Minibinder design against an Ancylostoma SCP domain-containing protein

The target is an SCP domain-containing protein from Ancylostoma.

Target sequence: MQSALAILATLVSVNVIYAAEDVIDNPEKCWVDRQFRNLFDRAHNKLRISKGLPEMVYDCEFERAASEEEKEGGYLDEKGYGKLIFERTWDRSVLTALERAFDEMKSDPNAMALMTNPKATRFGCWGRLFRVKSTGERKTRVTCAYDKKP

Starting binder sequence: GTSLENPFTSDEEAGSVEVVVTFPDGKKETFTIKDEADLAKVKALLDPADQEFAEEIVAIYEAGRQ

Computed backbone of the complex, before any changes:
């Protein structure tokens, strides 16, 4: 019973994986939903404007680089890219939790060095929503990649 | 047990959302949820708490498309 369901789910997953691979092979196409991309863009570029810095471009290539880092650590370091990783709990609105997370980062020198790097021009982020079975906590984990290290 | 996560991905043009199910043997499979029938198929794989979580995930993306 479970083996037959797994076989069917595997076939469906292969089709979805193939479509996702086509997106990966096109660096101009983003996978992350617009509501999250807009939040990441606002979090970085409002901050940068407030400091007299040019805006960074949200770039699907860097979104993909962030996803590769999540799969296996060390990818961004190998590319010479900046790396910001964080995790938060959320209860009613994950977008609100992410906005608060970026507000908190204004007091984090490492996050600020990445987000306000005057040499950085491109960035992208990847993330996921999950639930901790033992506690029921809703969590999100985000990785952002930047074209320059601080 | 079986668990569920969402990797922030969706297809706004198709009106779909992507979820990843991890089965008890550790295998991971990605499902695309386009409608209530797709959601029902995914929920059939999950315990009640993760069924509720699946509904929450879809609602996040539906709300963001308003």
């Amino acid at each position: 019973m479970q083996s037959a369901l797994a076989i069917l789910a595997t076939l469906v997953s292969v089709n979805v994986i193939y479509a996702a691979e086509d997106v990966i092979d096109n660096p101009e196409k983003c996978w992350v939903d617009r509501q999250f991309r807009n939040l990441f863009d606002r979090a970085h570029n409002k901050l940068r404007i407030s400091k007299g810095l040019p805006e960074m471009v949200y770039d699907c290539e860097f979104e993909r680089a962030a996803s590769e880092e999540e799969k296996e650590g060390g990818y961004l370091d190998e590319k010479g890219y900046g790396k910001l990783i964080f995790e938060r709990t959320w209860d009613r609105s994950v977008l609100t939790a992410l906005e608060r997370a970026f507000d908190e980062m204004k007091s984090d020198p490492n996050a600020m060095a990445l987000m306000t790097n005057p040499k950085a021009t491109r960035f992208g982020c990847w993330g996921r929503l999950f639930r901790v079975k033992s506690t029921g906590e809703r969590k999100t984990r985000v990785t952002c990649a930047y074209d320059k290290k601080p | 047990g079986t668990s569920l996560e969402n990797p922030f991905t969706s297809d706004e043009e198709a009106g779909s959302v992507e979820v990843v199910v991890t089965f008890p043997d550790g295998k991971k499979e990605t499902f695309t949820i386009k409608d209530e029938a797709d959601l029902a198929k995914v929920k059939a794989l999950l315990d009640p708490a993760d069924q509720e979580f699946a509904e929450e995930i879809v609602a996040i993306y539906e709300a963001g498309r308003q």

All structures and changes in binding described here come from computer prediction, not from laboratory measurement.

In trial 1, the F8L change is predicted to help. Binder loop residue Phe8 lies among the target's Val32, Phe36, Phe40, Val142 and strand residues Gly127 to Leu129. Leucine no longer reaches Val32, Phe40 or Val142, but keeps the rest, along with backbone hydrogen bonds to target Asp33 and Gly127. This largely nonpolar site may fit a smaller, more flexible side chain better than a ring. The variant becomes the parent, the best design so far, on which new replacements are made.

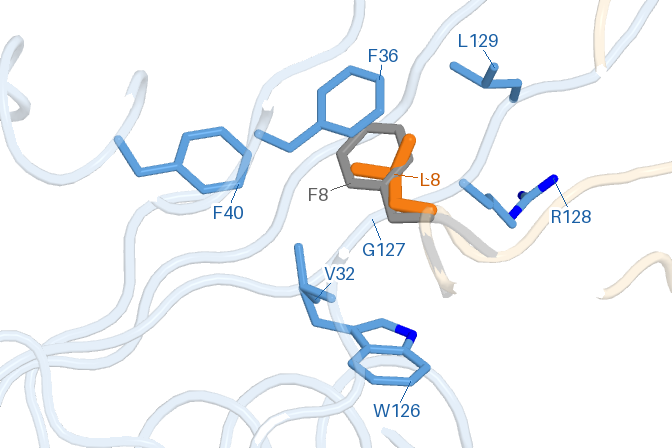
F8L, with the old side chain in gray, the new one in orange and target residues, including Phe36, Phe40 and Leu129, in blue. These views use one predicted model apiece and draw its polar contacts as dashes; only those that persist from model to model count as bonds in the text.

Trial 2 makes N6R+L8Y+F53K, which according to the structural model greatly decreases binding. In the parent, binder strand residue Asn6 pairs with the backbone of target Leu129, and Phe53, on the binder's second helix, rests against target Trp90, Leu129, Phe130, Arg131 and Arg138. The variant has no reliable placement, so its contacts are unknown. Lysine beside those arginines and a bulky tyrosine at position 8 are both plausible causes.

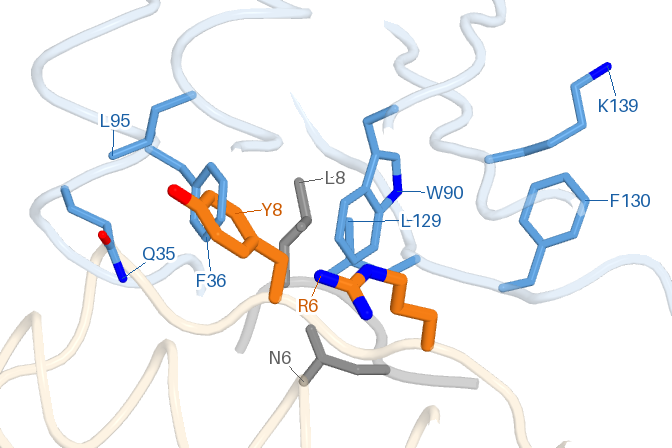
L8Y and N6R overlaid on the parent's pose, near target Phe36, Trp90 and Leu129.

The predicted consequence of L8Q+F53L+R65Y, in trial 3, is severely weakened binding. Again the model cannot place the binder with confidence. Glutamine brings a polar amide to the nonpolar site, leucine shrinks the side chain at 53, and tyrosine cannot reproduce the salt bridge from binder Arg65 to target Asp33. Any of these could contribute.

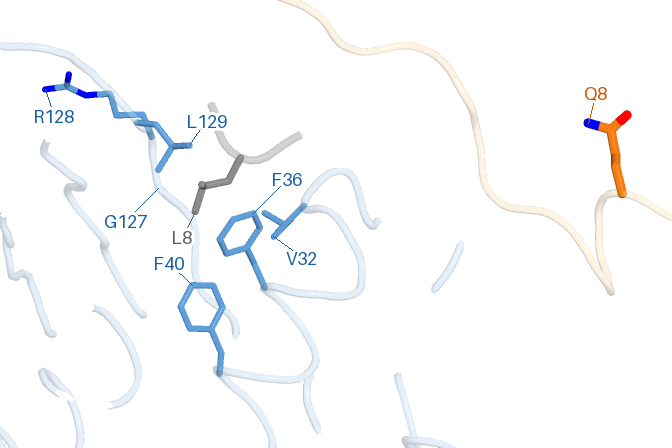
L8Q overlaid on the parent's pose, near target Phe36, Phe40 and Leu129.

In trial 4, it would seem that N6L+T9W+I60F leaves predicted affinity much lower. Binder Leu6 keeps only the backbone bond to target Leu129, while Trp9 adds target Val32 to the threonine's contacts with Trp31 and Trp126. On the binder's helix, Phe60 leaves target Trp90 and Val94 for Gln35, Phe36 and Leu95, and loses a backbone hydrogen bond to Gln35. The larger rings may fit poorly, though neither is tested alone.

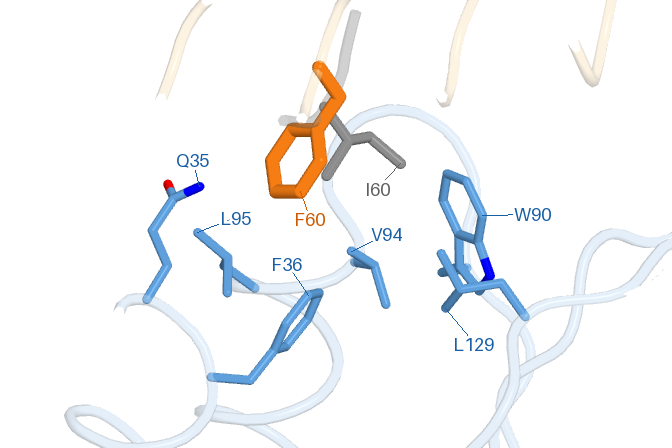
I60F among target Gln35, Phe36, Trp90, Val94 and Leu95.

Relative to the parent, S3A+A49G+E56F in trial 5 seems to disfavor complex formation in the model. Binder positions 3 and 49 only graze the target, before and after. Phe56 exchanges the glutamate's salt bridge with target Arg138 for packing against Trp90 and Arg138. Losing the charge pair may be costly, and glycine may also loosen the binder's helix.

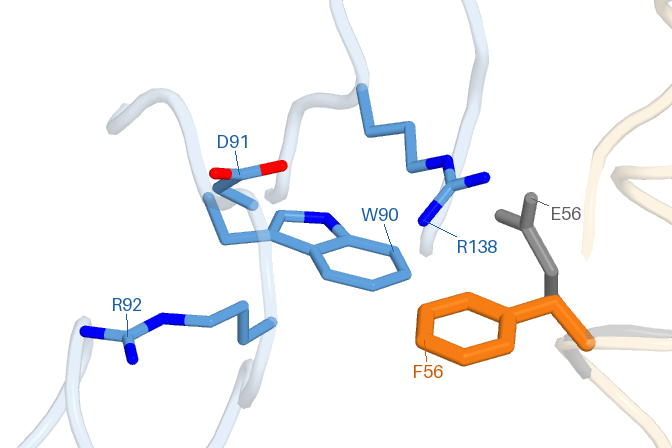
E56F beside target Trp90 and Arg138.

The L8F+A14T+A49E change of trial 6 is expected to hurt. Binder Phe8 regains target Val32, Phe40 and Val142, Glu49 forms a new salt bridge with target Arg131, and loop position 14 stays out of contact. The added contacts do not explain the decline, but it agrees with trial 1, where leucine outperforms phenylalanine.

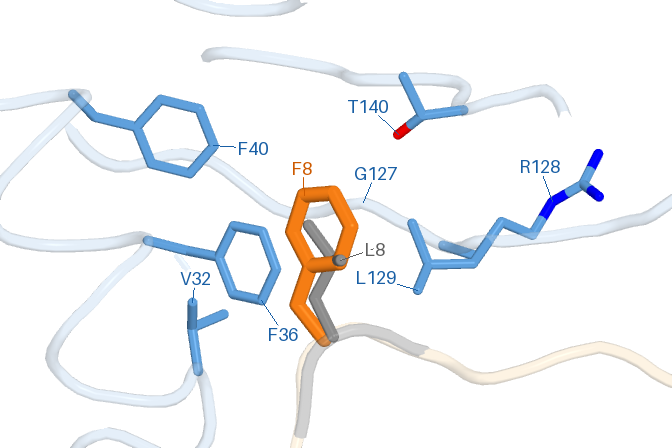
L8F among target Val32, Phe36, Phe40 and Leu129.

According to the structural model, E12Q in trial 7 leaves binding essentially unaffected. Binder loop residue Glu12 forms a salt bridge with target Arg34 and bonds to its backbone, but also sits near the negative Asp33. Glutamine gives up Arg34 and hydrogen-bonds to Asp33 instead, so lost attraction and relieved repulsion may cancel. The parent keeps Glu12.

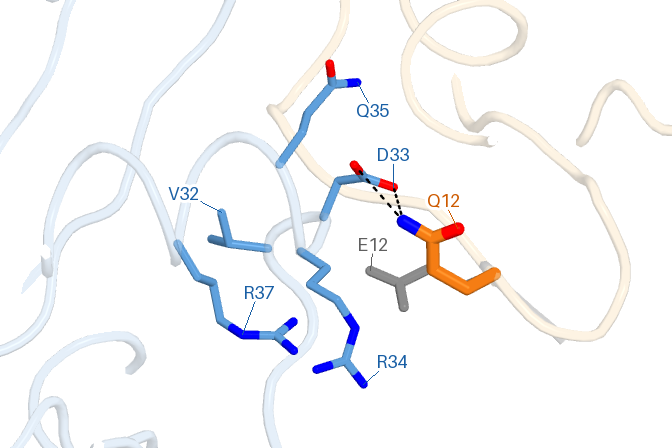
E12Q near target Asp33, Arg34 and Arg37.

Trial 8 tests S10H, and the computed consequence is weakened binding. Ser10, on the binder's second strand, sits against target Asp33 and hydrogen-bonds to it. Histidine merely brushes target Trp31 and Asp33, and binder residues 6, 12 and 60 each lose some contact. The spot appears to suit a small hydrogen-bonding side chain.

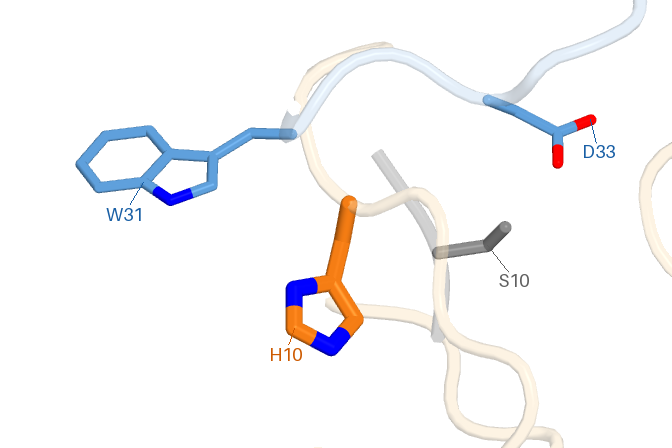
S10H beside target Trp31 and Asp33.

It would seem that E5D+A49K+R65A, in trial 9, leaves modelled affinity lower. Binder Asp5, shorter than glutamate, still touches target Phe130 but loses the salt bridge to Arg128. Ala65 loses the one to target Asp33, and Lys49 puts a positive charge near target Arg131 while hardly contacting it. Poorer charge matching is a likely cause, though the shares cannot be separated.

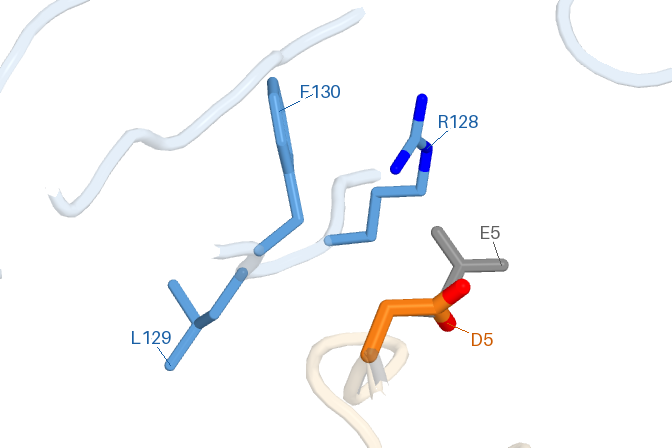
E5D beside target Arg128, Leu129 and Phe130.

In trial 10, Y61F seems to disfavor the predicted complex relative to the parent. This binder helix residue lies against target Asp33 and Phe36 with or without its hydroxyl. The binder's overall placement shifts, but the local contacts do not account for the loss.

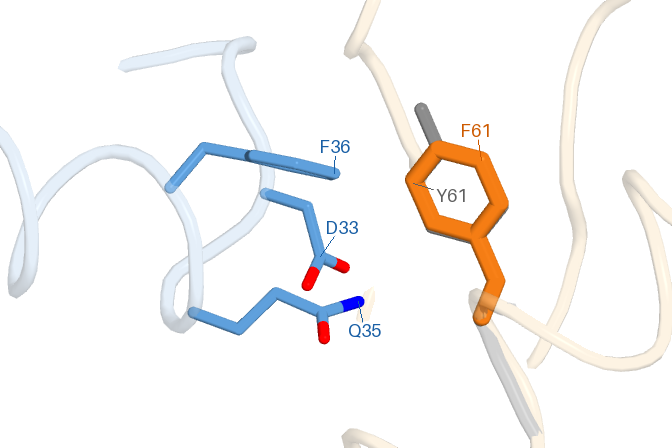
Y61F near target Asp33, Gln35 and Phe36, with the parent overlaid on the new pose.

Trial 11's L8I+T9V+E12N change is predicted to make little difference. Binder Ile8 keeps the leucine's contacts and also reaches target Val32 and Phe40. Val9, similar in shape to threonine, stays against target Trp31 and Trp126. Asn12 lets go of target Arg34, as glutamine does in trial 7. The set appears tolerated, but is not carried forward.

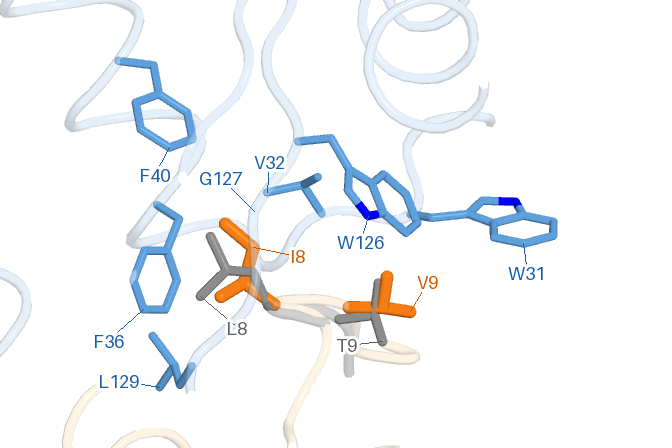
L8I and T9V near target Trp31, Phe36, Phe40 and Trp126.

According to the structural model, P7H+L8M+A49P in trial 12 increases binding. Binder Pro7 only skims the target, whereas His7 lies against Trp126 and Arg128. Met8 touches target Phe36, Phe40, Gly127 and Leu129, keeping the backbone bond to Asp33 but not to Gly127. Pro49 remains marginal to target Arg131. Binder Ile57 gains target Leu129, while residues 6, 12 and 60 lose some contact. Better packing in the binder's loop may explain the gain, although no replacement is isolated. This variant becomes the parent.

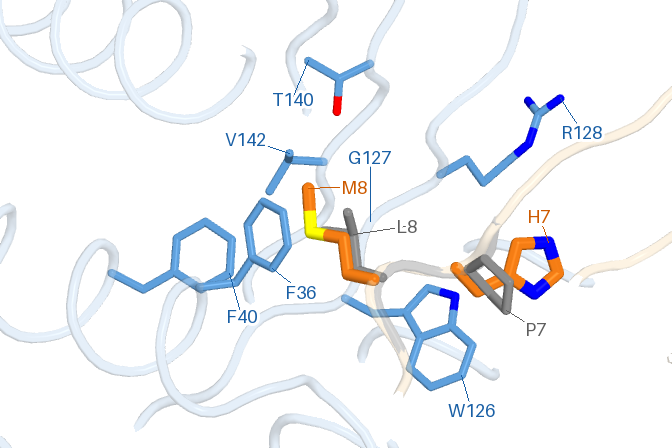
L8M and P7H near target Phe36, Phe40, Trp126 and Arg128.

The modelled consequence of F53A, in trial 13, is greatly weakened binding. Alanine retains none of the ring's contacts with target Trp90, Leu129, Phe130, Arg131 and Arg138. Binder Ile57 also loses target Leu129, and Ile60 moves from target Phe36 to Val94. As the only replacement here, it points to Phe53 as an anchor for the helix, consistent with trials 2 and 3.

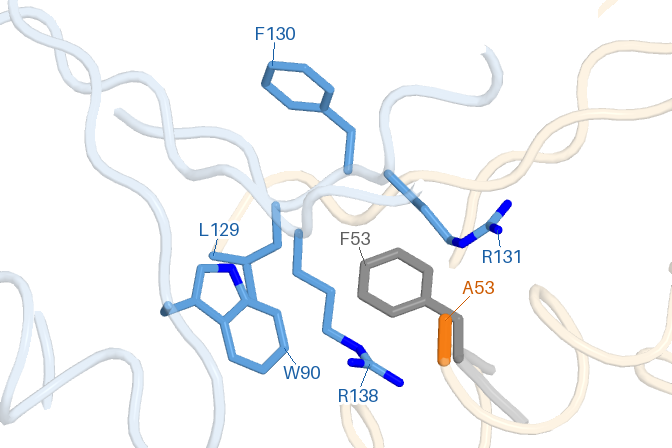
F53A among target Trp90, Leu129, Phe130, Arg131 and Arg138.

In trial 14, it would seem that E13A+K27R+E52K leaves predicted affinity about where it was. Binder positions 13 and 27 have no lasting target contact in either form. Lys52 brings a like charge near target Arg138, but the glutamate it replaces hardly engages that residue, which suggests a peripheral position. The parent is retained.

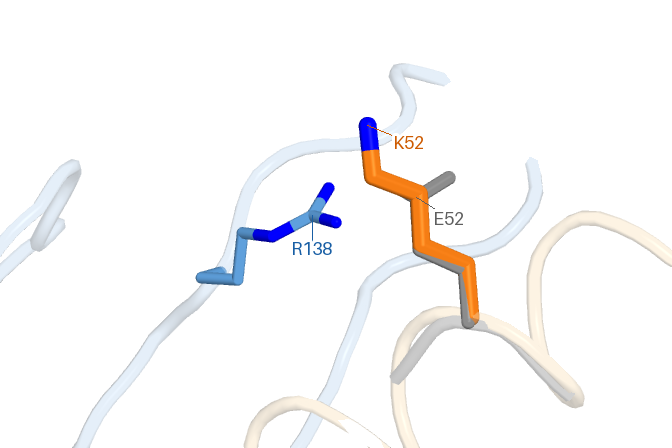
E52K near target Arg138.

Relative to the parent, L4F+E18F+Y61F in trial 15 seems to favor complex formation in the model. Binder Phe4, like leucine, only grazes target Phe130, and Phe61 keeps the tyrosine's contacts. Phe18, on the binder's third strand, now reaches target Trp31. Binder Asp11 also meets Trp31, Ser10 pairs with its backbone, and Glu12 regains its bond to the backbone of target Arg34. Since Y61F alone is unfavorable in an earlier parent, the new contacts around Trp31 are the likelier explanation. All three replacements pass into the new parent.

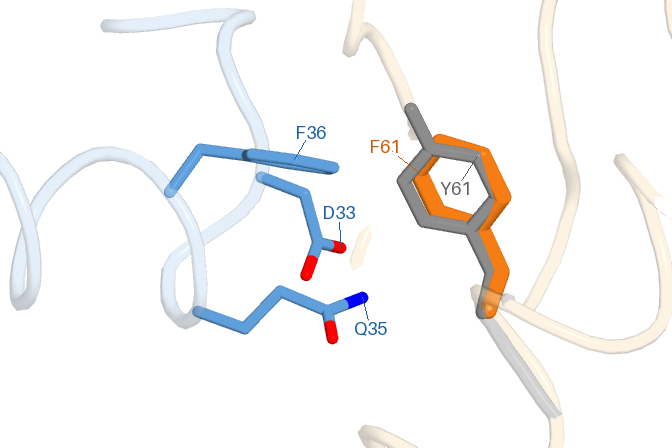
Y61F near target Asp33, Gln35 and Phe36, with the previous parent overlaid on the new pose.

The S3Q+H7M+F61S change in trial 16 is predicted to hurt badly. Binder Gln3 gains a hydrogen bond to the backbone of target Arg131, and Met7 keeps the histidine's contacts with target Trp126 and Arg128. Ser61, however, loses target Phe36 and scarcely reaches Asp33. Removal of that ring is the leading suspect, and several new backbone bonds do not make up the loss.

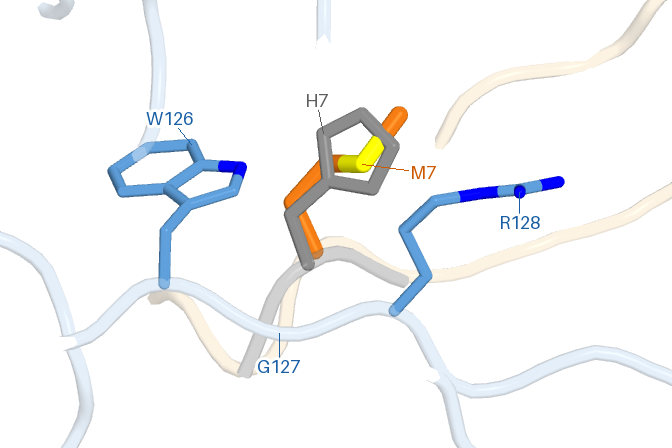
H7M beside target Trp126, Gly127 and Arg128.

According to the structural model, H7N+T9F+E12Y in trial 17 sharply decreases binding. Binder Asn7 loses target Arg128, Phe9 loses Trp126, and Tyr12 leaves the target, giving up salt bridges to Arg34 and Arg37. The binder shifts, and its Asp11 and Phe18 come off target Trp31. Because earlier parents tolerate losing the charge at 12, the new bulk or the change at 7 may matter more.

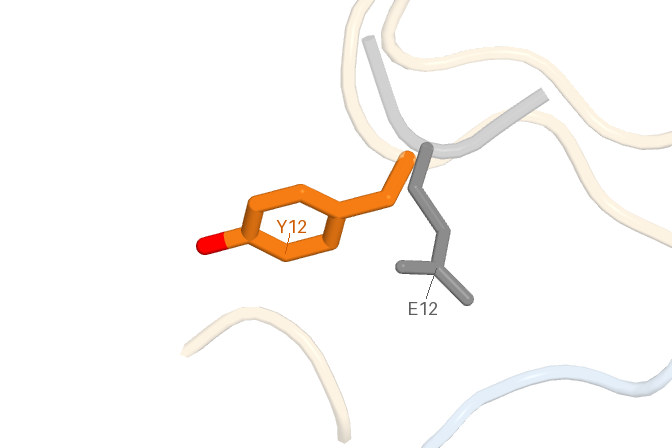
E12Y with the parent overlaid on the new pose and no target residue near enough to draw.

For E5N+F31M+D50W in trial 18, the expected consequence is weakened binding. Binder Asn5 loses the salt bridge to target Arg128. Trp50 lies against target Arg131 and Lys133 but cannot form the aspartate's salt bridges with them, and binder Thr2 loses its backbone bond to Lys133. Binder position 31 stays off the interface. This basic stretch of the target seems to prefer acidic partners.

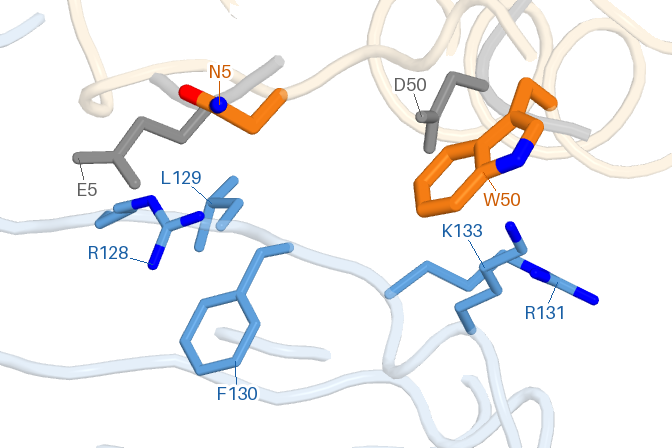
E5N and D50W near target Arg128, Phe130, Arg131 and Lys133.

In trial 19, it would seem that E5V+E29G+I57M leaves computed affinity far lower. Binder Val5 touches target Arg128 without a salt bridge and loses Phe130. Met57 keeps target Leu129 but loses Trp90, and binder Ile60 slips off target Phe36. Gly29 makes no target contact, though it could destabilize its own strand. These possible causes cannot be separated, and the parent stands.

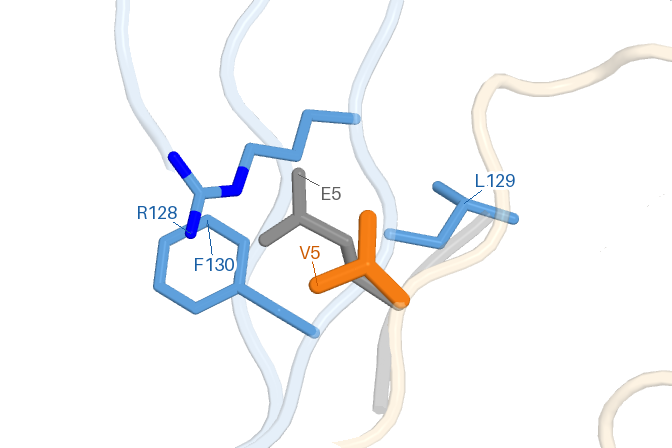
E5V beside target Arg128, Leu129 and Phe130.

The best design overall is that of trial 15, which differs from the start by L4F+P7H+F8M+E18F+A49P+Y61F. It is predicted to bind far better than the starting design, and its interface is modelled with confidence.

Final binder sequence: GTSFENHMTSDEEAGSVFVVVTFPDGKKETFTIKDEADLAKVKALLDPPDQEFAEEIVAIFEAGRQ

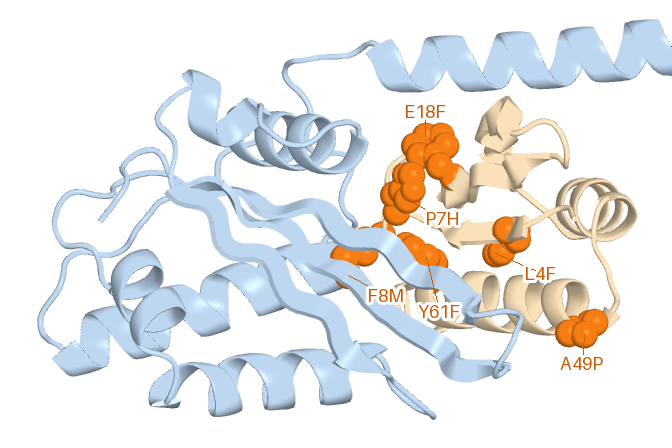
The final complex, with the target in pale blue, the binder in pale orange and side chains that differ from the start as orange spheres.

Against this target, the predictions favor a nonpolar core held in register by backbone hydrogen bonds from binder positions 6, 8 and 10 to target Leu129, Asp33 and Trp31. Position 8 does best with an aliphatic side chain such as leucine, isoleucine or methionine against target Phe36 and Leu129. Binder Phe53 has the clearest support as an anchor, and a small polar residue at 10 suits target Asp33. Evidence from combined replacements also favors isoleucines at 57 and 60 near target Trp90, a ring at 61 against target Phe36, His7 against target Trp126 and Phe18 against target Trp31.

Around that core, the predictions lean toward acidic residues at binder positions 5, 50 and 56, facing target Arg128, Arg131, Lys133 and Arg138, while the charges at 12 and 52 appear dispensable. They argue against shrinking 53 or placing histidine at 10. Less certainly, they disfavor a small residue at 61, polar or aromatic side chains at 8, large rings at 9, 12 or 60, and trading the salt bridges at 50 and 56 for aromatic packing.